Engineer: A lone histidine sits on a strand of this site, in a putative small-conductance mechanosensitive channel from Sphingomonadaceae.

The target sequence is MLGTVFLYVDPTADVARIRAKLVEVTTANARWDKRVVLLQVTDHRADALELRCLLSARNAGVAFDLRCDVREAMLDFLRTEMPEALVRGRQRIETAEGAAMVPFTRPSDAAG

My starting minibinder is QKVRAMIRRMQRQLDRMAQEYEQLEARGASDEEIERLAERMQALVELTDDVTLAEIARQRARAQ

This is the structural model for those sequences.
């Protein structure tokens, strides 16, 4: 069973490093069935690269859990070790008068 | 524009292989057959990423 994770990063990000980390995180996760771990650039725009990760697991339930684990590990890696790869939302905050950089969550976008 | 067309072509090719992967699982194909397809998918992605990243880098160098 194949699971999908999407990541969005700055167009200048070091994709090879991101792919290496995906392999490391997935290999360390016992839910991975050792068949498929892939990262592919699936869109390229001026503001972002879309990266699609494919991960294999034994069944759909395990695939769902593996996706959640890997997504969290990859976002934590980007935030702490590759902050330059984060999408340019930080520049918009700078143009807002005196607004602090505020992490936001888009729960309404989770319906997909 | 050339980079995006290249990305879409490779995405479609991997999507076809991913569909084949799931069809093999549904038919109860051997582990060897599934693993051989997974190796081909890996090789395709590695080649595709190398080409895509190289073209992006060339476009950036010309812009400087």

How do they meet?

Analyst: The binder's two helices lie against a mostly β-strand surface, reaching from target Leu2 and Arg35, across Leu38 and Val41, to that histidine, His44. Every structure and effect on binding here is computed, not measured. Each trial is compared with the parent sequence, the best design so far.

Engineer: Predict the consequence of V3Y/E25R/Q42A/E46Q for target engagement.

Analyst: Probably weaker engagement. The binder shifts pose, losing Val3's contact with target His44 and Glu25's hydrogen bond to the target's Met1 backbone. Binder Ala42 meets target Arg52 and Leu54 instead of Leu38. An arginine at binder position 25 may be unwelcome near target Arg35.

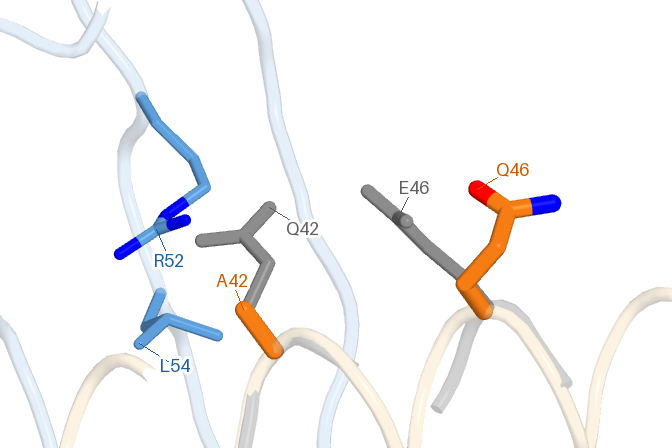
Q42A/E46Q near target Arg52 and Leu54, with the old binder overlaid on the new pose, old side chains gray, new ones orange and target residues blue. These views use one predicted model apiece and draw its polar contacts as dashes; the text follows the consensus of the predictions, so the two can differ.

Engineer: Would ordering R4L/A18K/M41I give me a better binder than I have now?

Analyst: No, a much worse predicted binder. Leucine cannot keep binder Arg4's salt bridge to target Asp43, and Ile41 only grazes target Leu38, which methionine covered. Binder Lys18 reaches target Leu2 and Leu54, and backbone hydrogen bonds rearrange, apparently without compensating.

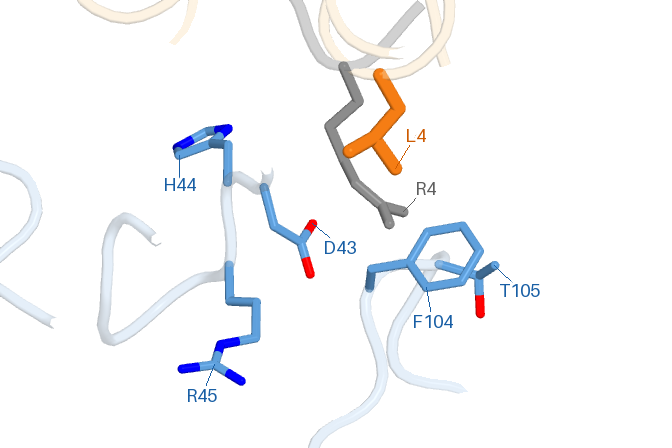
R4L near target Asp43 and His44.

Engineer: How does Y21A/I34Q/E46I alter the way the binder recognises the target?

Analyst: Predicted recognition worsens sharply, leaving no reliable pose. In the parent sequence, Tyr21 lies against target Leu2 and Val36, and Ile34 against target Arg35. Removing the ring and making position 34 polar plausibly strips that end of its hydrophobic grip.

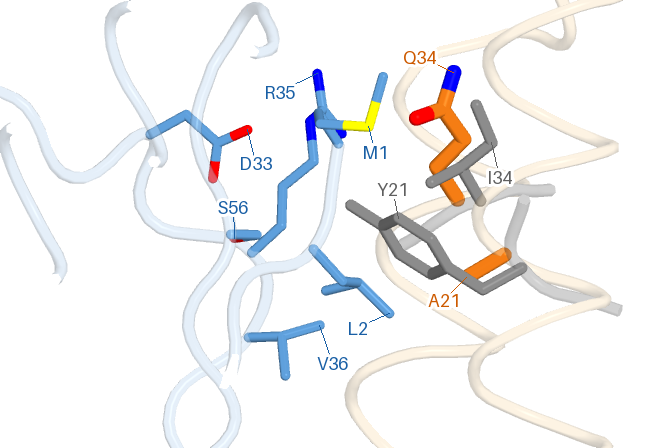
Y21A/I34Q near target Leu2, Arg35 and Val36.

Engineer: Does R4Q/M10Y/A18E improve binding, or is it a liability?

Analyst: It's a large predicted liability, and the binder's placement becomes uncertain. The substitutions remove the charge paired with target Asp43, enlarge the residue hydrogen-bonded to target Gln40, and put a carboxylate beside hydrophobic target Leu2. Any could contribute.

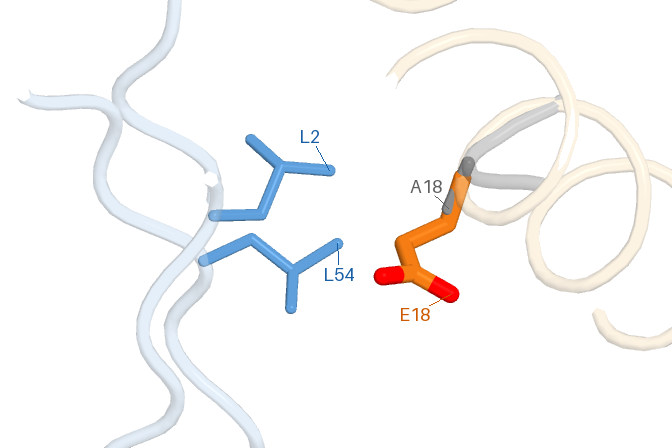
A18E near target Leu2 and Leu54, with the variant overlaid on the earlier pose.

Engineer: Predict the consequence of L14F/Y21W/A38L/R60P for target engagement.

Analyst: Probably far weaker engagement, with no dependable pose to inspect. Binder Leu14, which meets target Leu38, Gln40 and Leu54, grows along with two other residues facing the target. Crowding is possible, and proline may also disrupt the end of the binder's second helix.

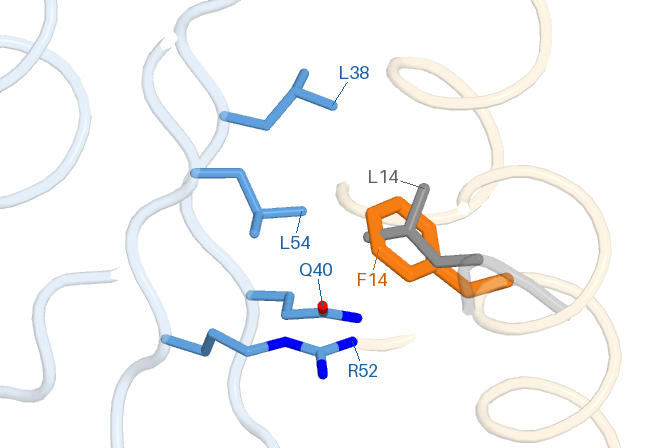
L14F near target Leu38, Gln40 and Leu54.

Engineer: Would ordering A18V/I56V give me a better binder?

Analyst: No, a worse one is predicted. Binder Val18 makes fuller contact with target Leu2 than alanine did, while Val56 keeps target His44 and adds Leu49. These contacts don't explain the decline.

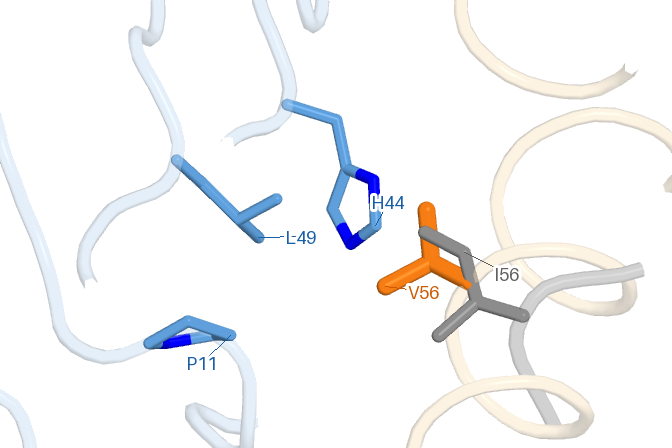
I56V near target Pro11, His44 and Leu49.

Engineer: How does Y21N/Q42R/D49E alter recognition?

Analyst: Recognition is expected to worsen greatly, and no convincing pose emerges. Small, polar asparagine is a poor stand-in for binder Tyr21's ring against target Leu2 and Val36. Binder Arg42 also brings a charge where glutamine met target Leu38, so the cause is unresolved.

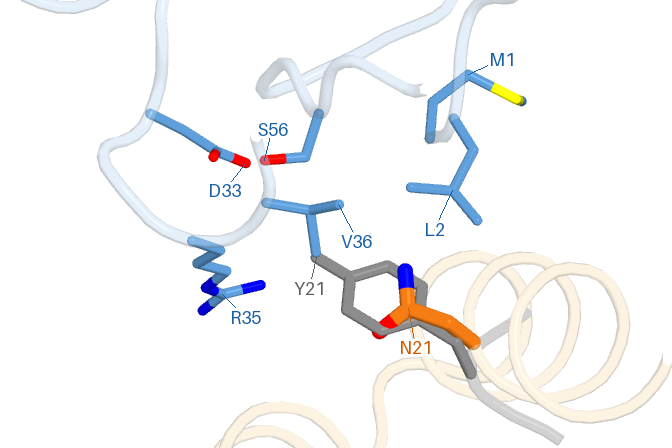
Y21N near target Leu2 and Val36, with the variant overlaid on the earlier pose.

Engineer: Does I7A/L14F/A38L/L53K improve binding, or is it a liability?

Analyst: It's a severe predicted liability. Binder Phe14 keeps leucine's partners, and the binder's new Leu38 meets target Val36. However, Ala7 lets go of target Val41, Thr42 and Asp43, and Lys53 loses target Val15. Giving up those hydrophobic side chains may be the cost.

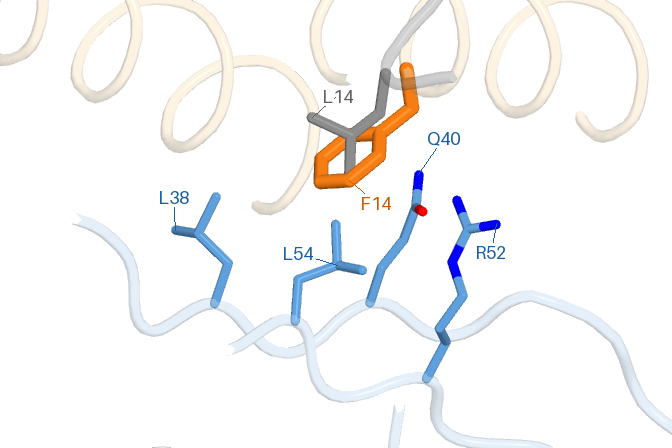
L14F near target Leu38, Gln40 and Leu54.

Engineer: Predict the consequence of A18V/D49N/Q59E for target engagement.

Analyst: Probably stronger engagement, so this becomes the parent sequence. Binder Asp49 only brushed target Arg19, whereas Asn49 hydrogen-bonds to the backbone of target Leu39 and Val41. An amide both donates and accepts hydrogen bonds, which suits an exposed strand edge. Binder Glu59 gains a hydrogen bond to target His44 and Val18 meets target Leu2, although binder Ile7 loses its contacts. No substitution earns the credit alone.

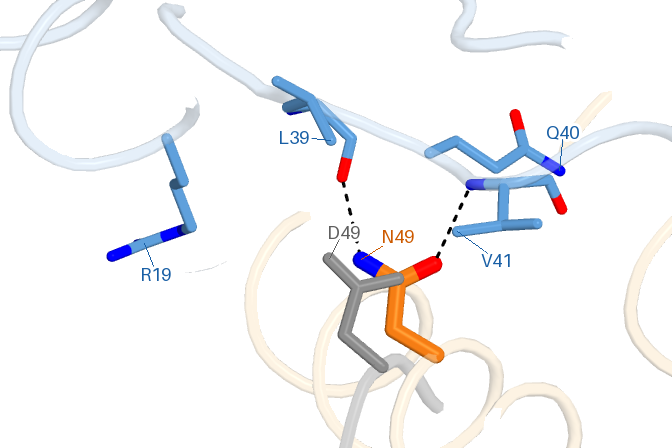
D49N near target Leu39, Gln40 and Val41.

Engineer: Would ordering E25D/I56V give me a better binder than that?

Analyst: Yes, a better predicted binder, and both substitutions carry forward. Binder Asp25 retains the hydrogen bond to target Met1 and adds a salt bridge to target Arg35. Val56 again touches target His44 and Leu49, while binder Arg60 gains target Pro11. I56V accompanied a decline earlier, so its partner or the new background may matter.

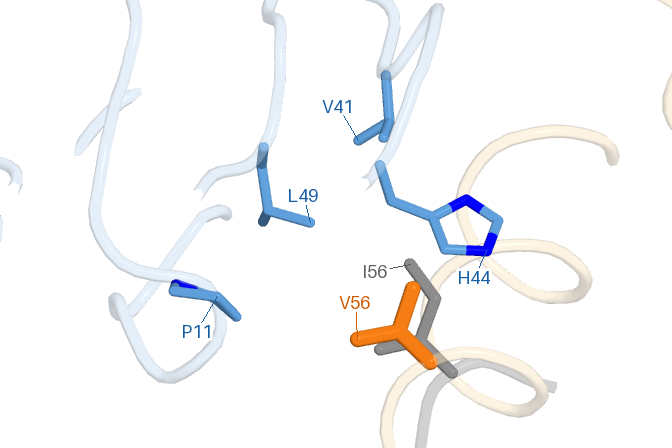
I56V near target Pro11, Val41, His44 and Leu49.

Engineer: How does L14F/D31E/E35R/E46L alter recognition?

Analyst: Predicted recognition improves, making this the parent sequence. Binder Leu14 had retained only target Gln40, and the larger phenylalanine reaches Leu38 and Leu54 as well. Binder Leu46 rests against target Arg19, probably along its aliphatic stretch. Binder Glu31 preserves the salt bridge to target Arg35, the binder's own Arg35 makes no lasting contact, and binder Asp15 loses its bridge to target Arg52. Both earlier L14F trials included A38L, so phenylalanine itself may not have been their problem.

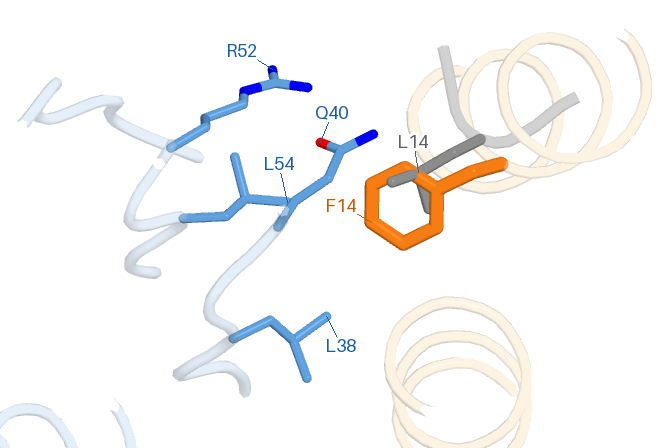
L14F near target Leu38, Gln40 and Leu54.

Engineer: Does Q11R/I34V improve binding, or is it a liability?

Analyst: Neither; it's predicted to be about neutral and isn't kept. Binder Arg11 hydrogen-bonds to the backbone of target Val41 and Thr42, which glutamine hardly reached, and Val34 still touches target Arg35. The cost of ordering a flexible side chain may offset the new bonds.

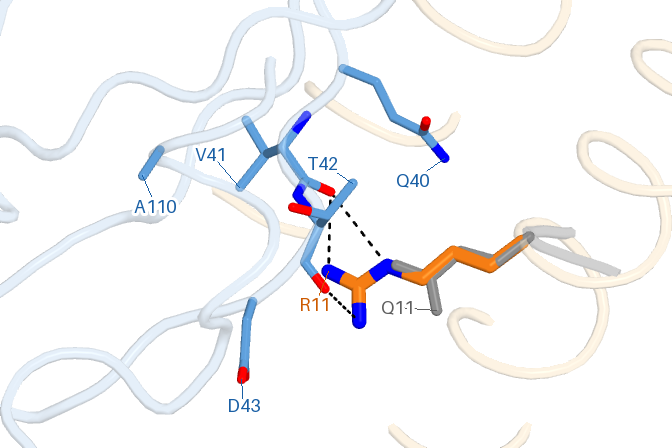
Q11R near target Val41 and Thr42.

Engineer: Predict the consequence of T52S/E59D/R60H for target engagement.

Analyst: Probably little change, so the parent sequence stays. Binder Ser52 still meets target Val41, and Asp59 still hydrogen-bonds to target His44. Binder His60 keeps target Thr12 but gives up arginine's contacts with Pro11 and the Ala46 backbone, suggesting those are dispensable.

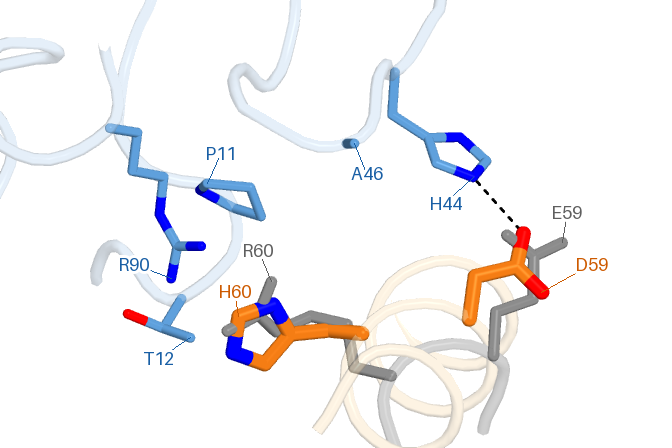
R60H/E59D near target Pro11, Thr12, His44 and Ala46.

Engineer: Would ordering K2P/Q11K/A43R give me a better binder?

Analyst: No, an equivalent one is expected. Binder positions 2 and 43 have no lasting target contact before or after. Lys11 adds a hydrogen bond to the target's Thr42 backbone, again without an evident reward.

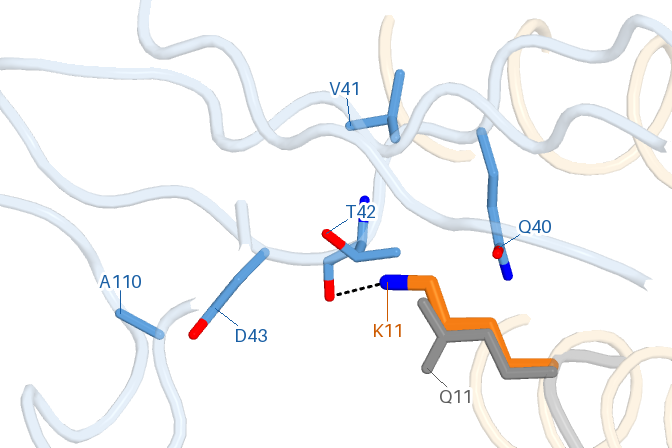
Q11K near target Val41 and Thr42.

Engineer: How does Q11I/Q42M/V56M alter recognition?

Analyst: Predicted recognition worsens. Binder Ile11 meets target Thr42, Met42 keeps target Leu38, and Met56 adds target Pro11. Yet binder Val45, Leu53 and Arg60 lose target Leu38, Val41 and Pro11, respectively. The longer methionine at 56 may prop the second helix away.

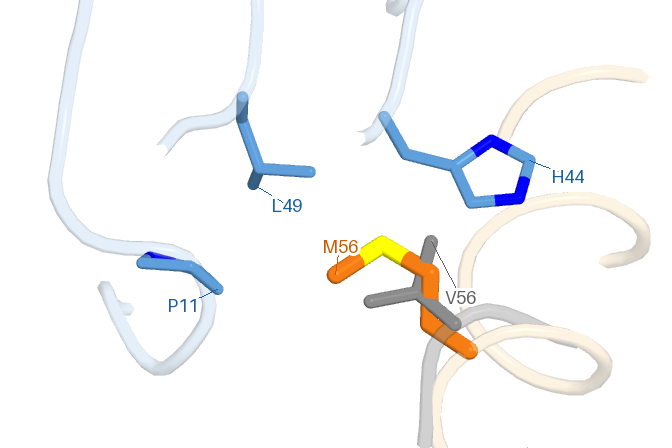
V56M near target Pro11, His44 and Leu49.

Engineer: Does R12E/L46F improve binding, or is it a liability?

Analyst: Neither; the prediction is roughly neutral. Binder position 12 stays out of contact, and Phe46 leans on target Arg19 as leucine did. The ring seems tolerated without adding much.

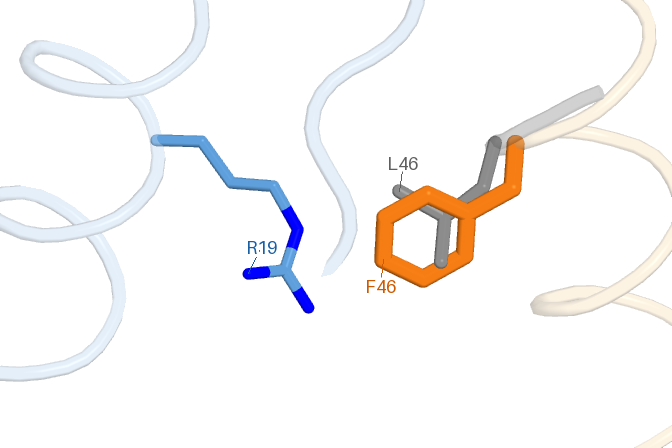
L46F beside target Arg19.

Engineer: Predict the consequence of I34L/L53G for target engagement.

Analyst: Probably much weaker engagement. Binder Leu34 still touches target Arg35, but Gly53 has no side chain to cover target Val15 and Val41, and glycine tends to loosen helices. Binder Asn49 also loses its bond to target Leu39, and Glu31 its salt bridge. Together with the L53K trial, this suggests position 53 needs hydrophobic bulk.

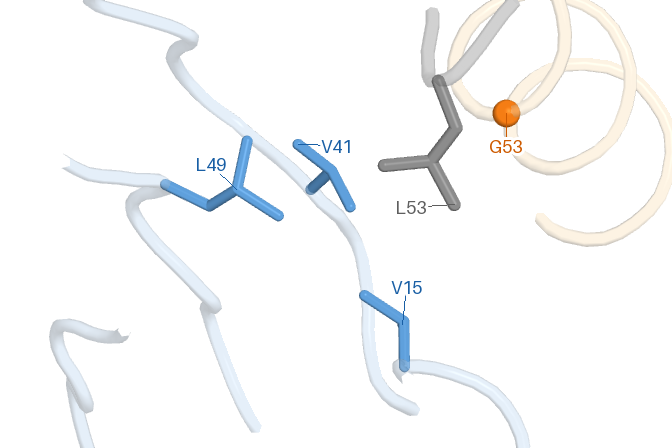
L53G near target Val15, Val41 and Leu49.

Engineer: Would ordering K2P/R4E/M6L/A26S give me a better binder?

Analyst: No, a comparable predicted binder. None of the new residues holds a target contact. Binder Arg4 only skims target His44 in this parent sequence, which may be why reversing its charge matters so little.

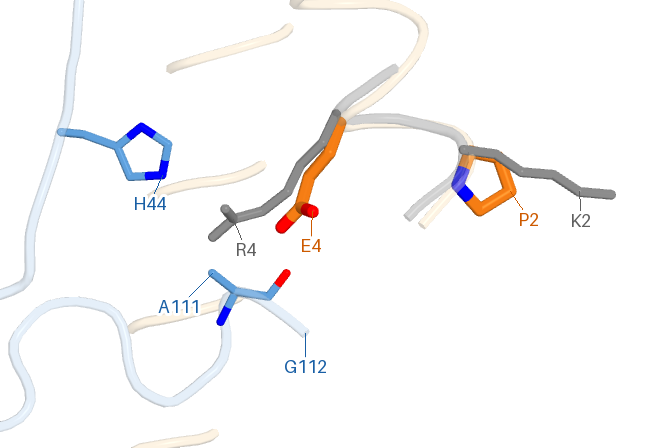
R4E/K2P with target His44, Ala111 and Gly112.

Engineer: How does Y21L/L46Y alter recognition?

Analyst: Predicted recognition worsens greatly. Binder Leu21 keeps target Leu2 but loses Val36, and binder Glu31's salt bridge to target Arg35 disappears. Tyr46 still meets target Arg19. Since phenylalanine was tolerated at 46, losing Tyr21 is the likelier cause, though it is never changed alone.

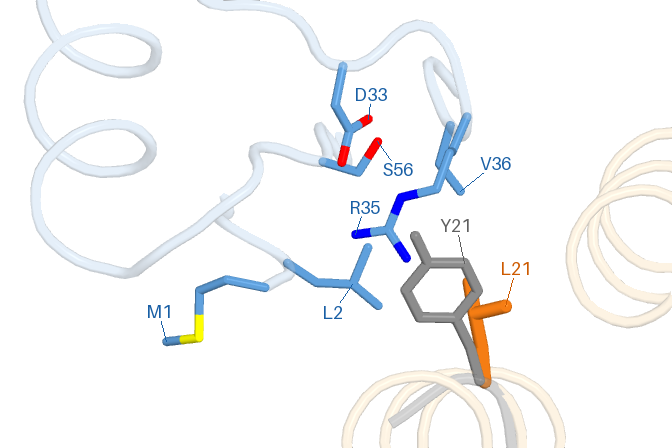
Y21L near target Leu2, Arg35 and Val36.

Engineer: Which design comes out best, and what does this target want?

Analyst: The best carries L14F/A18V/E25D/D31E/E35R/E46L/D49N/I56V/Q59E. It is predicted to bind far better than the starting design, with a confidently modelled interface.

Its sequence is QKVRAMIRRMQRQFDRMVQEYEQLDARGASEEEIRRLAERMQALVLLTNDVTLAEVARERARAQ

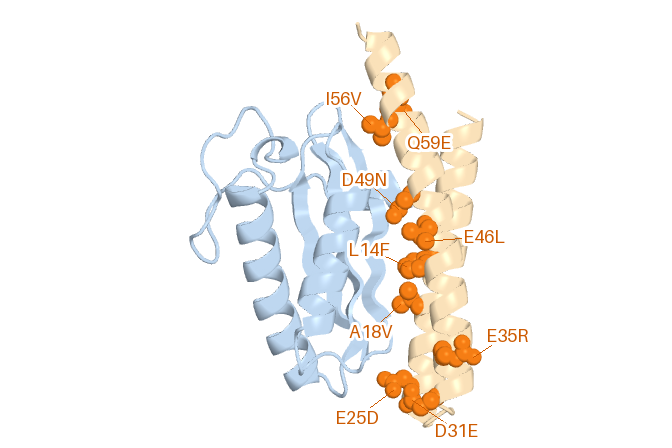
The final complex, with the target pale blue, the binder pale orange and side chains that differ from the start as orange spheres.

Analyst: The predictions favor hydrophobic coverage anchored by well-placed polar groups, though the substitutions come in sets, so individual roles are inferred. Binder Tyr21 covers target Leu2 and Val36, while Phe14, Met41 and Val45 gather around target Leu38. Binder Leu53 covers target Val15 and Val41, a compact valine at 56 fits by target His44, and leucine or phenylalanine at 46 suits target Arg19.

Among polar groups, they favor an amide at binder position 49 for the target's strand backbone, acids at 25 and 31 for target Arg35, and an acid at 59 for target His44. Extra hydrogen bonds from binder position 11 bring no evident gain. They disfavor replacing binder Tyr21, even with tryptophan, putting glycine or lysine at 53 and, more tentatively, enlarging binder Ala38 or Val56.